# Side chains at the interface: a minibinder against a DUF4269 protein

Our target is the DUF4269 domain-containing protein from Thalassospira.

Target sequence: MNQPVMDWPESLMPDAFRGLDVLRSVSTRGQKAAGLLLQHGIWNELAGFDPIVAGTFPINLDVVGSDVDILCYCPDVDGFESRVQTSFGYLDGFGLHHRPATQHVGSAIVVRFVLDDLPVEIFATGTPSQSQFGFRHMLVEARVIALLGERFASDIRQLKRGGVKTEPAFARLLKLGGDPYIALDGLYELGPDALRDRVMTAINP

Starting binder: MTKDERIEKEVEKFLVKYQKKQGYDEEEALDVANNFIENYLPDLIEYLEIMEGKFPSLEDGIKDFYEDVYFPTYGGH

Computed backbone of the complex, before any changes:
Amino acid sequence: MNQPVMDWPESLMPDAFRGLDVLRSVSTRGQKAAGLLLQHGIWNELAGFDPIVAGTFPINLDVVGSDVDILCYCPDVDGFESRVQTSFGYLDGFGLHHRPATQHVGSAIVVRFVLDDLPVEIFATGTPSQSQFGFRHMLVEARVIALLGERFASDIRQLKRGGVKTEPAFARLLKLGGDPYIALDGLYELGPDALRDRVMTAINP
Amino acid sequence: MTKDERIEKEVEKFLVKYQKKQGYDEEEALDVANNFIENYLPDLIEYLEIMEGKFPSLEDGIKDFYEDVYFPTYGGH
Repeated sequence: MNQPVMDWPESLMPDAFRGLDVLRSVSTRGQKAAGLLLQHGIWNELAGFDPIVAGTFPINLDVVGSDVDILCYCPDVDGFESRVQTSFGYLDGFGLHHRPATQHVGSAIVVRFVLDDLPVEIFATGTPSQSQFGFRHMLVEARVIALLGERFASDIRQLKRGGVKTEPAFARLLKLGGDPYIALDGLYELGPDALRDRVMTAINP
Repeated sequence: MTKDERIEKEVEKFLVKYQKKQGYDEEEALDVANNFIENYLPDLIEYLEIMEGKFPSLEDGIKDFYEDVYFPTYGGH
């Protein structure tokens, strides 16, 4: 019985983006970012909170001024806040913000600081890190880049240098209607063939 | 005009302006704004009630929700 290719290659599955190895493999900037997270003890202190580096650094879409984004899972908001305050409160530019829960949006903590010249943002909420929209967006983005290649990635970076945020940039170039964050997340469940058909139609109308 | 209707108008105004800075034309910016409003206006209103007195203007509260609630939840970090 033949085994048709029905899923993404292992390098585009969620587990490929766990840990710091992906940062080390994609660019010199990613290598430096991983080094700073280890050197300052950031990664070790987050170990109990399901940390994942998401956003643009793991997929080589960062531009000058981009943050390193870390997603965390914290069902115990007070415990997370206490740990972060104690361990990171001395860092340059440290800020911590609570977001209250609303009807459809759970509570979260956003932490910001700077390591040397590298801005870092931690987003912690009661959803496992791999299930958070920030991770799902990054995985879709990685998959689109794998399908469309470096020219598309270069076009995204150019829009971002002009001040466009990443998800809006993808939605614009892929001609996704409606709210760009909702629309981009809607591509998450597509397999390789379906996503290819969708994105090739958008760039070759 | 009710308080909620005023909030909705200010949200639309804010988002259209924001999306135009992202390179959308007027029609595209309205489409984005209307989709956001359909999905998140009740949460935004609730947020403004919880945070009453924290912002010097309605626009500042809307901006804060968009950047500190919506973006961290859904946007690129």

Every structure and binding effect here comes from computation rather than measurement.

## Around the target's Pro100

We begin with I50L. The binder's Ile50, on helix 2, rests against the target's Pro100. The predicted effect is neutral. Leucine meets the same proline, so either shape seems to serve. The starting design remains the parent, our best design so far.

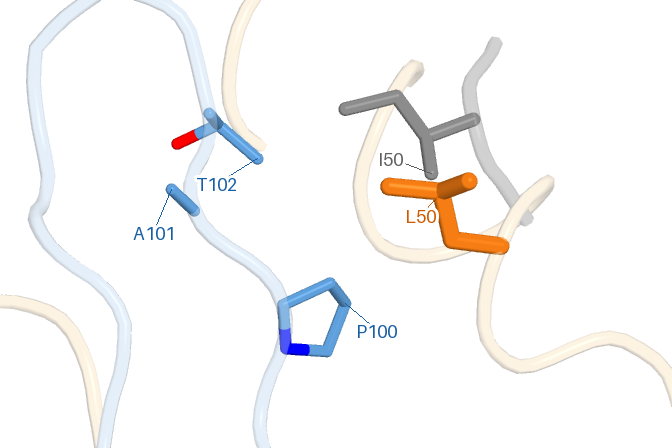
I50L beside target Pro100, Ala101 and Thr102, with the old side chain gray, the new one orange and target residues blue. Throughout, dashed lines are the polar contacts of just the one model drawn; the discussion ignores those that don't recur across predictions.

Now take I50V/V69F, which adds a swap on helix 3, where Val69 lies against the target's Arg99. Again the prediction hardly moves. Val50 still reaches target Pro100 and Phe69 adds target Thr102, but a few contacts disappear elsewhere, perhaps offsetting that gain.

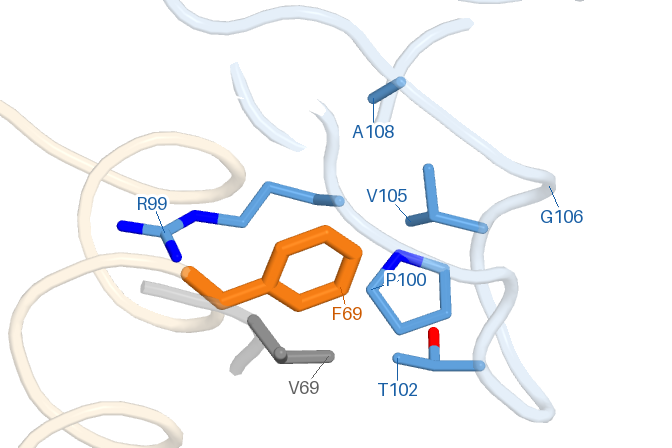
V69F near target Arg99, Pro100, Thr102 and Val105.

## From the target's Lys165 to Ile182

Consider Y70E/Y74E. Both helix 3 tyrosines lean on the target's Tyr181. Tyr70 also hydrogen-bonds to target Asp179, while Tyr74 touches target Phe133 and bonds through its backbone to target His137.

The predicted effect is negative, and the variant cannot be placed reliably. Trading aromatic rings for negative charges near an aspartate is plausibly costly, though we cannot separate the two swaps.

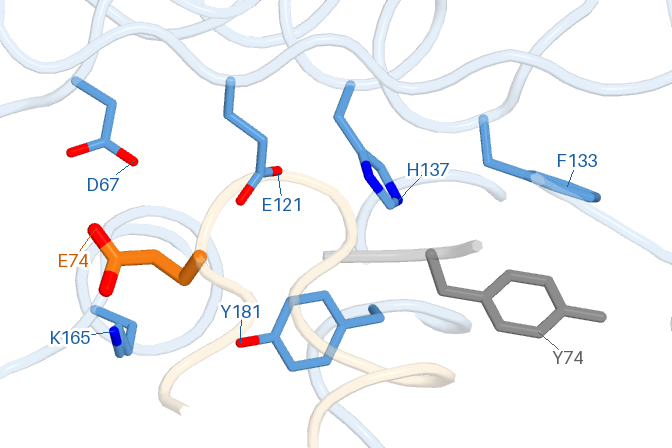
Y74E, with the variant laid onto the parent's pose, near target Phe133, His137 and Tyr181.

What about Q22Y? On helix 1, Gln22 hydrogen-bonds to the backbone of target Lys165, and its own backbone bonds to target Arg172. Here too the predicted effect is negative. No dependable binding geometry emerges, but a rigid ring may be unable to reproduce glutamine's hydrogen bond in that space.

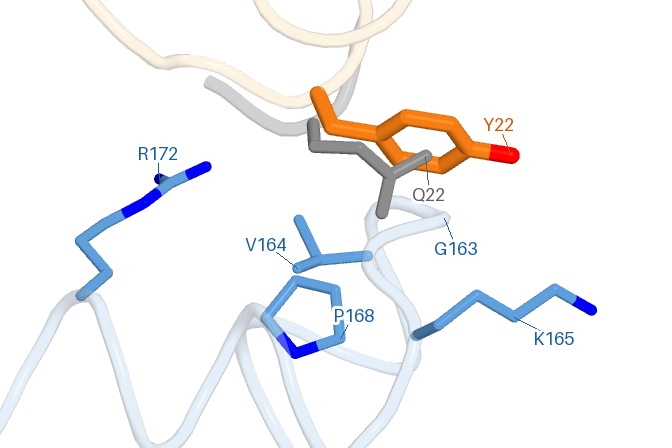
Q22Y beside target Lys165, Pro168 and Arg172.

Next comes N35H. Asn35, on helix 2, lies along the target's Gly178 and Asp179, hydrogen-bonding to the latter's backbone.

The predicted effect is strongly positive, and this variant becomes the parent. Histidine keeps those contacts and reaches target Ile182. Elsewhere, binder Tyr40 gains target Val105, while binder Gly76 loses a backbone hydrogen bond. A polar ring can bond while covering more surface, which may help in this particular parent.

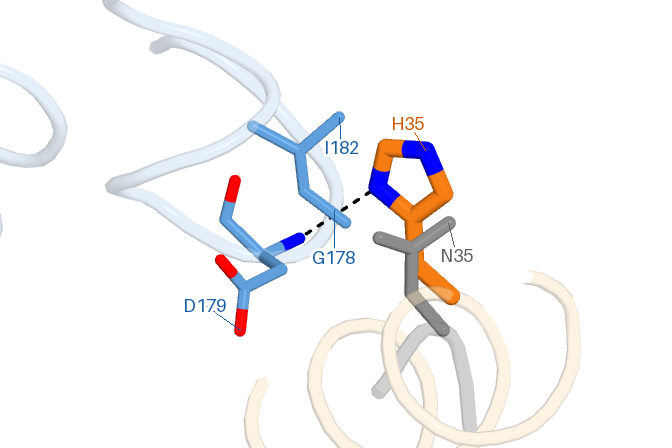
N35H against target Gly178, Asp179 and Ile182.

E46S/Y70M spans two patches. Glu46, on helix 2, touches target Thr102 and bonds to the backbone of target Gln103, while Tyr70 sits by target Asp179 and Tyr181. We get a strongly negative predicted effect, with no trustworthy model of the complex. Either swap, or their combination, could be responsible.

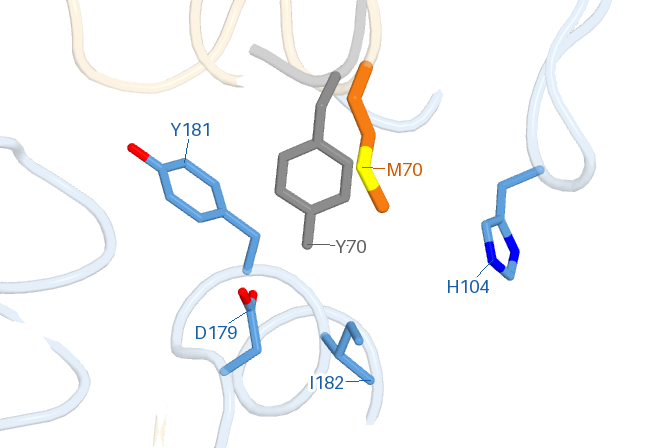
Y70M near target His104, Asp179, Tyr181 and Ile182.

Turn to V32W. Val32, on helix 2, sits against the target's Gly178, Asp179 and Pro180. The predicted effect is large and negative. The binder's position becomes uncertain, so we can only infer that tryptophan is too bulky where the helix passes this close to the target.

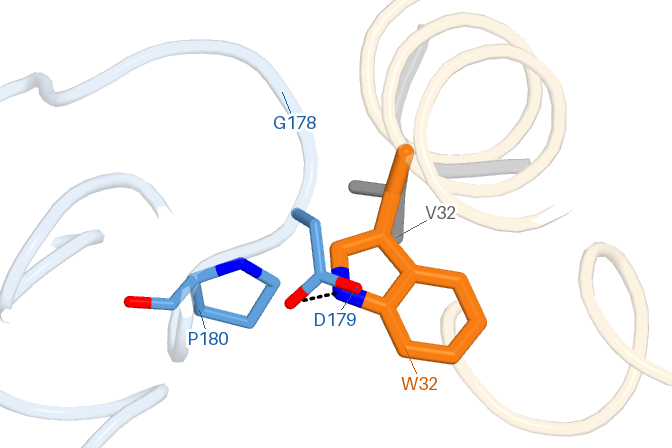
V32W facing target Gly178, Asp179 and Pro180.

With F71V, we change a helix 3 phenylalanine that touches the target's Tyr181. The predicted effect is strongly positive, so we carry F71V forward alongside N35H.

Valine still touches that tyrosine, and the gains lie elsewhere: binder Gln22, Tyr24 and Thr73 now meet target Pro168, Arg172 and Phe133, respectively. The local contact doesn't explain the result, but a smaller side chain may let the whole binder settle more closely.

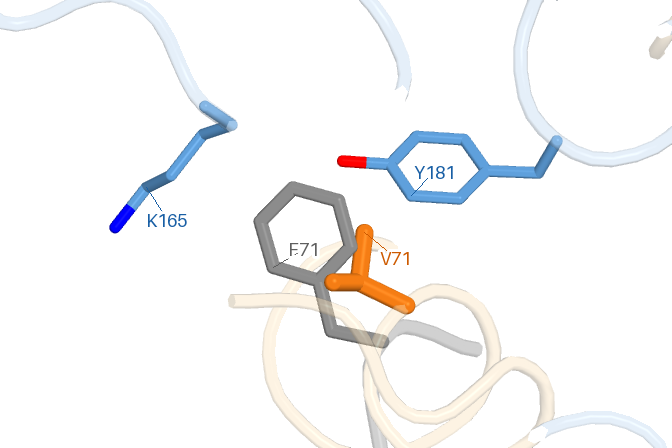
F71V beside target Lys165 and Tyr181.

Now for Y24F/V32A. Tyr24, in a binder loop, touches target Arg172, and Val32 still faces target Gly178 through Pro180. This pair has a positive predicted effect and gives us a new parent.

Phe24 nestles among target Pro168, Ala171, Arg172 and Pro180, while Ala32 only grazes its neighbors. Binder Gln19, Phe36 and Tyr66 also gain contacts. Dropping the hydroxyl probably suits this largely nonpolar patch, although alanine may contribute by making room.

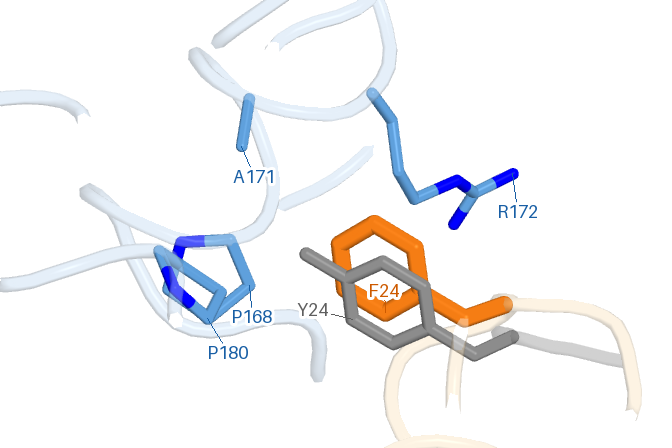
Y24F among target Pro168, Ala171, Arg172 and Pro180.

## The target's Thr102 loop and acidic patch

Here is E46S alone, replacing the glutamate that contacts target Thr102 and Gln103. The predicted effect is neutral, and the parent stays. Serine merely brushes the threonine, so the glutamate's hydrogen bond looks dispensable. That casts suspicion on Y70M in the earlier pair, though the parent has changed since.

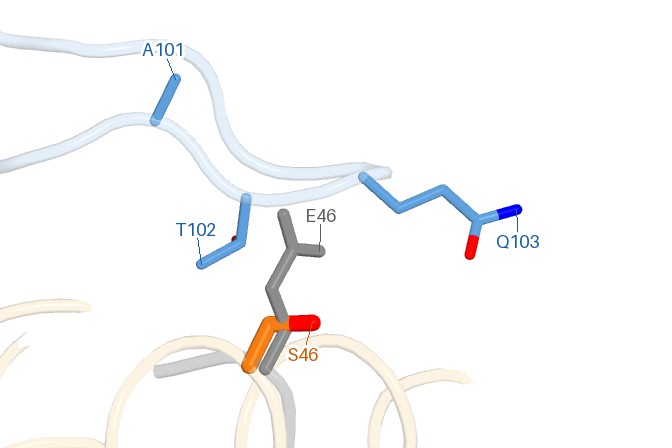
E46S beside target Ala101, Thr102 and Gln103.

In L44I/H77K, Leu44 on helix 2 has no lasting target contact, while the terminal His77 hydrogen-bonds to target Asp69 and Glu121. Predicted binding is essentially unchanged.

Ile44 stays out of the interface, but Lys77 forms salt bridges with target Asp67, Asp69 and Glu121. Why no gain? At a flexible chain end, the cost of shedding water and losing motion may cancel the attraction.

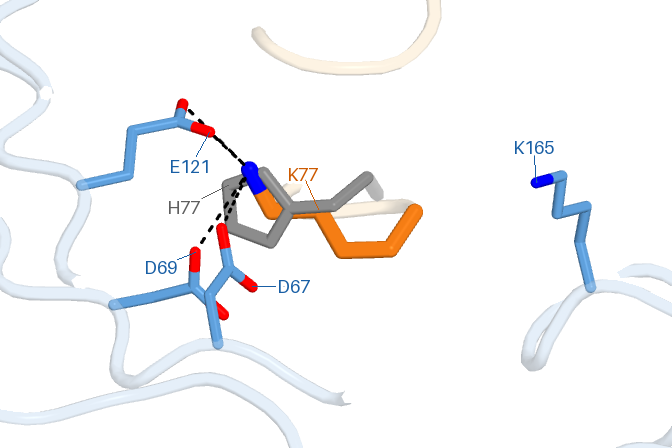
H77K near target Asp67, Asp69, Glu121 and Lys165.

## Around the target's Asp179 and Phe133

H35T/T73S alters the histidine lying on target Gly178, Asp179 and Ile182, plus a helix 3 threonine that bonds to target Arg99 and touches target Val105 and Phe133. The predicted effect comes out neutral.

Thr35 keeps the backbone hydrogen bond but loses the isoleucine, and Ser73 makes only glancing contacts. So histidine's extra reach appears unnecessary in this setting.

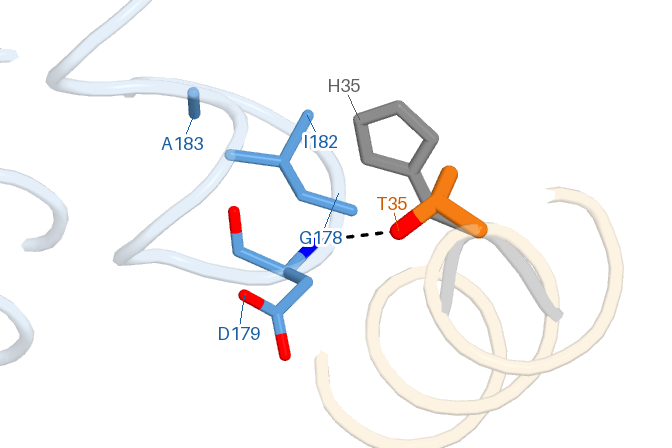
H35T near target Gly178, Asp179 and Ile182.

What happens with Y70L? Tyr70 rests on target Asp179 and Tyr181, hydrogen-bonding to the aspartate. The prediction holds level. Leucine retains only the contact with target Tyr181, while binder Tyr66 and Tyr74 pick up nearby packing that may compensate. This parent evidently tolerates losing both ring and hydroxyl.

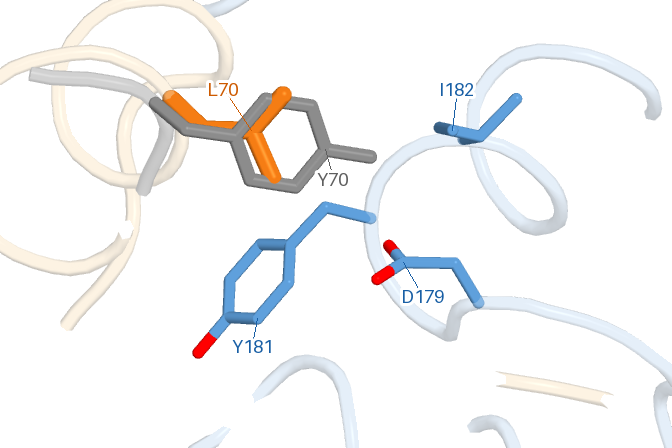
Y70L beside target Asp179, Tyr181 and Ile182.

For D31E/G75R, Asp31 on helix 2 bonds to the backbone of target Gly178, and Gly75 in the binder's tail skims target Gly134 and Glu167. We see no appreciable predicted effect, and keep the parent.

Glu31 lies against target Gly177 and Gly178 without that bond, and Arg75 forms salt bridges with target Asp69 and Glu121. The swaps may offset each other, or these charge pairs may simply be worth little.

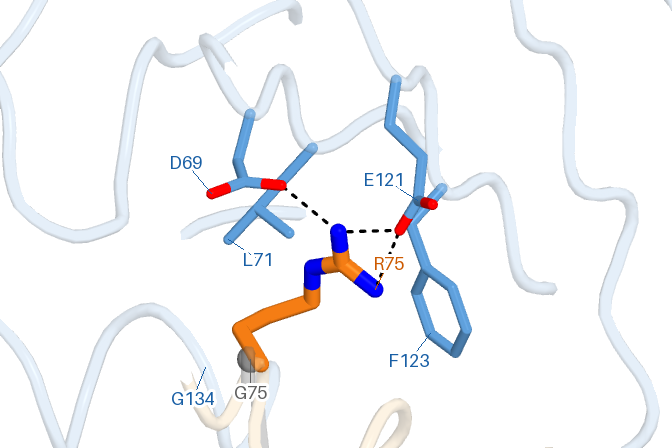
G75R among target Asp69, Leu71, Glu121 and Phe123.

## Near the target's Lys165 and Pro168

Y18I changes a helix 1 tyrosine that only brushes target Lys165 and Tyr181. Its predicted effect is neutral. Isoleucine makes no persistent target contact, as we might expect of a peripheral position.

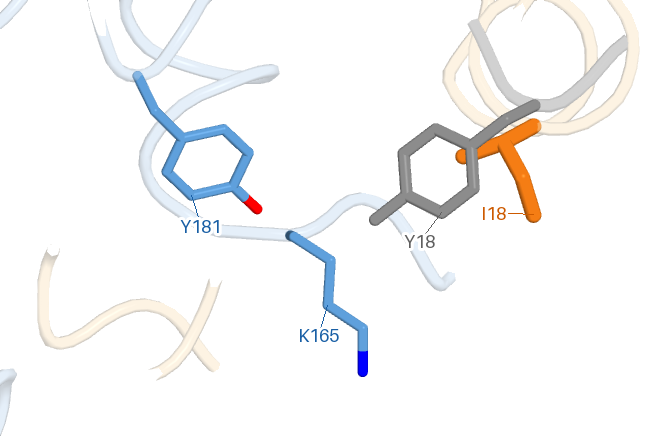
Y18I near target Lys165 and Tyr181.

F24N replaces the ring seated among target Pro168, Ala171, Arg172 and Pro180. The predicted effect is negative, so the parent stands. Asparagine scarcely reaches the arginine, and binder Gln19 loses target Pro180. A small polar side chain probably cannot cover this nonpolar surface.

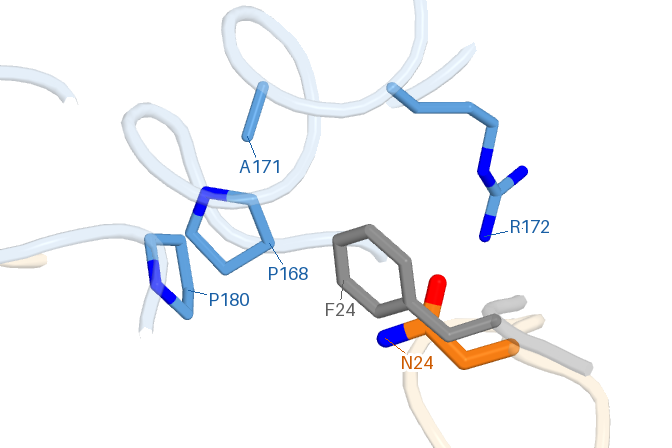
F24N facing target Pro168, Ala171, Arg172 and Pro180.

## The whole interface

Our best design is Y24F/V32A/N35H/F71V, with a strongly positive predicted effect relative to the start.

Its sequence: MTKDERIEKEVEKFLVKYQKKQGFDEEEALDAANHFIENYLPDLIEYLEIMEGKFPSLEDGIKDFYEDVYVPTYGGH

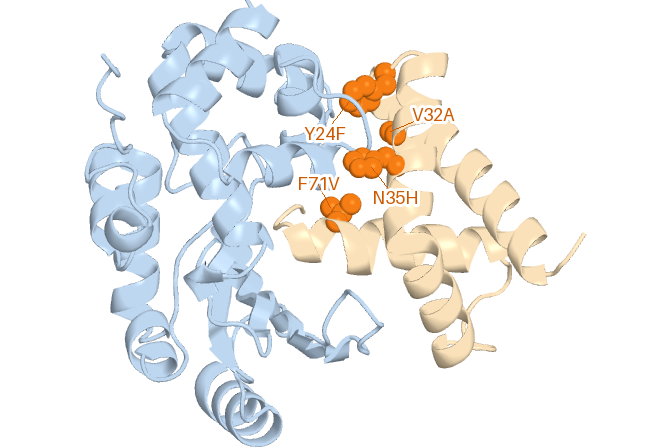
The final complex, with the target pale blue, the binder pale orange and side chains that differ from the start as orange spheres.

So what does this target want? The predictions favor a nonpolar ring at binder position 24, against target Pro168, Ala171 and Pro180, and a compact valine at 71, beside target Tyr181. They favor a small residue at 32 and, at 35, a polar side chain that bonds to the backbone of target Asp179: histidine outranks asparagine, and threonine is tolerated in a later pair.

The modelled interface also rests on binder Gln22, Tyr74 and Asp43, the last bonding to the target's Thr102 loop but never varied. Leucine can replace tyrosine at binder position 70, positions 18, 46 and 50 accept the swaps shown singly, and extra salt bridges from the tail bring no evident gain.

The predictions argue against tryptophan at 32, tyrosine at 22, asparagine at 24, paired glutamates at 70 and 74, and the E46S/Y70M combination.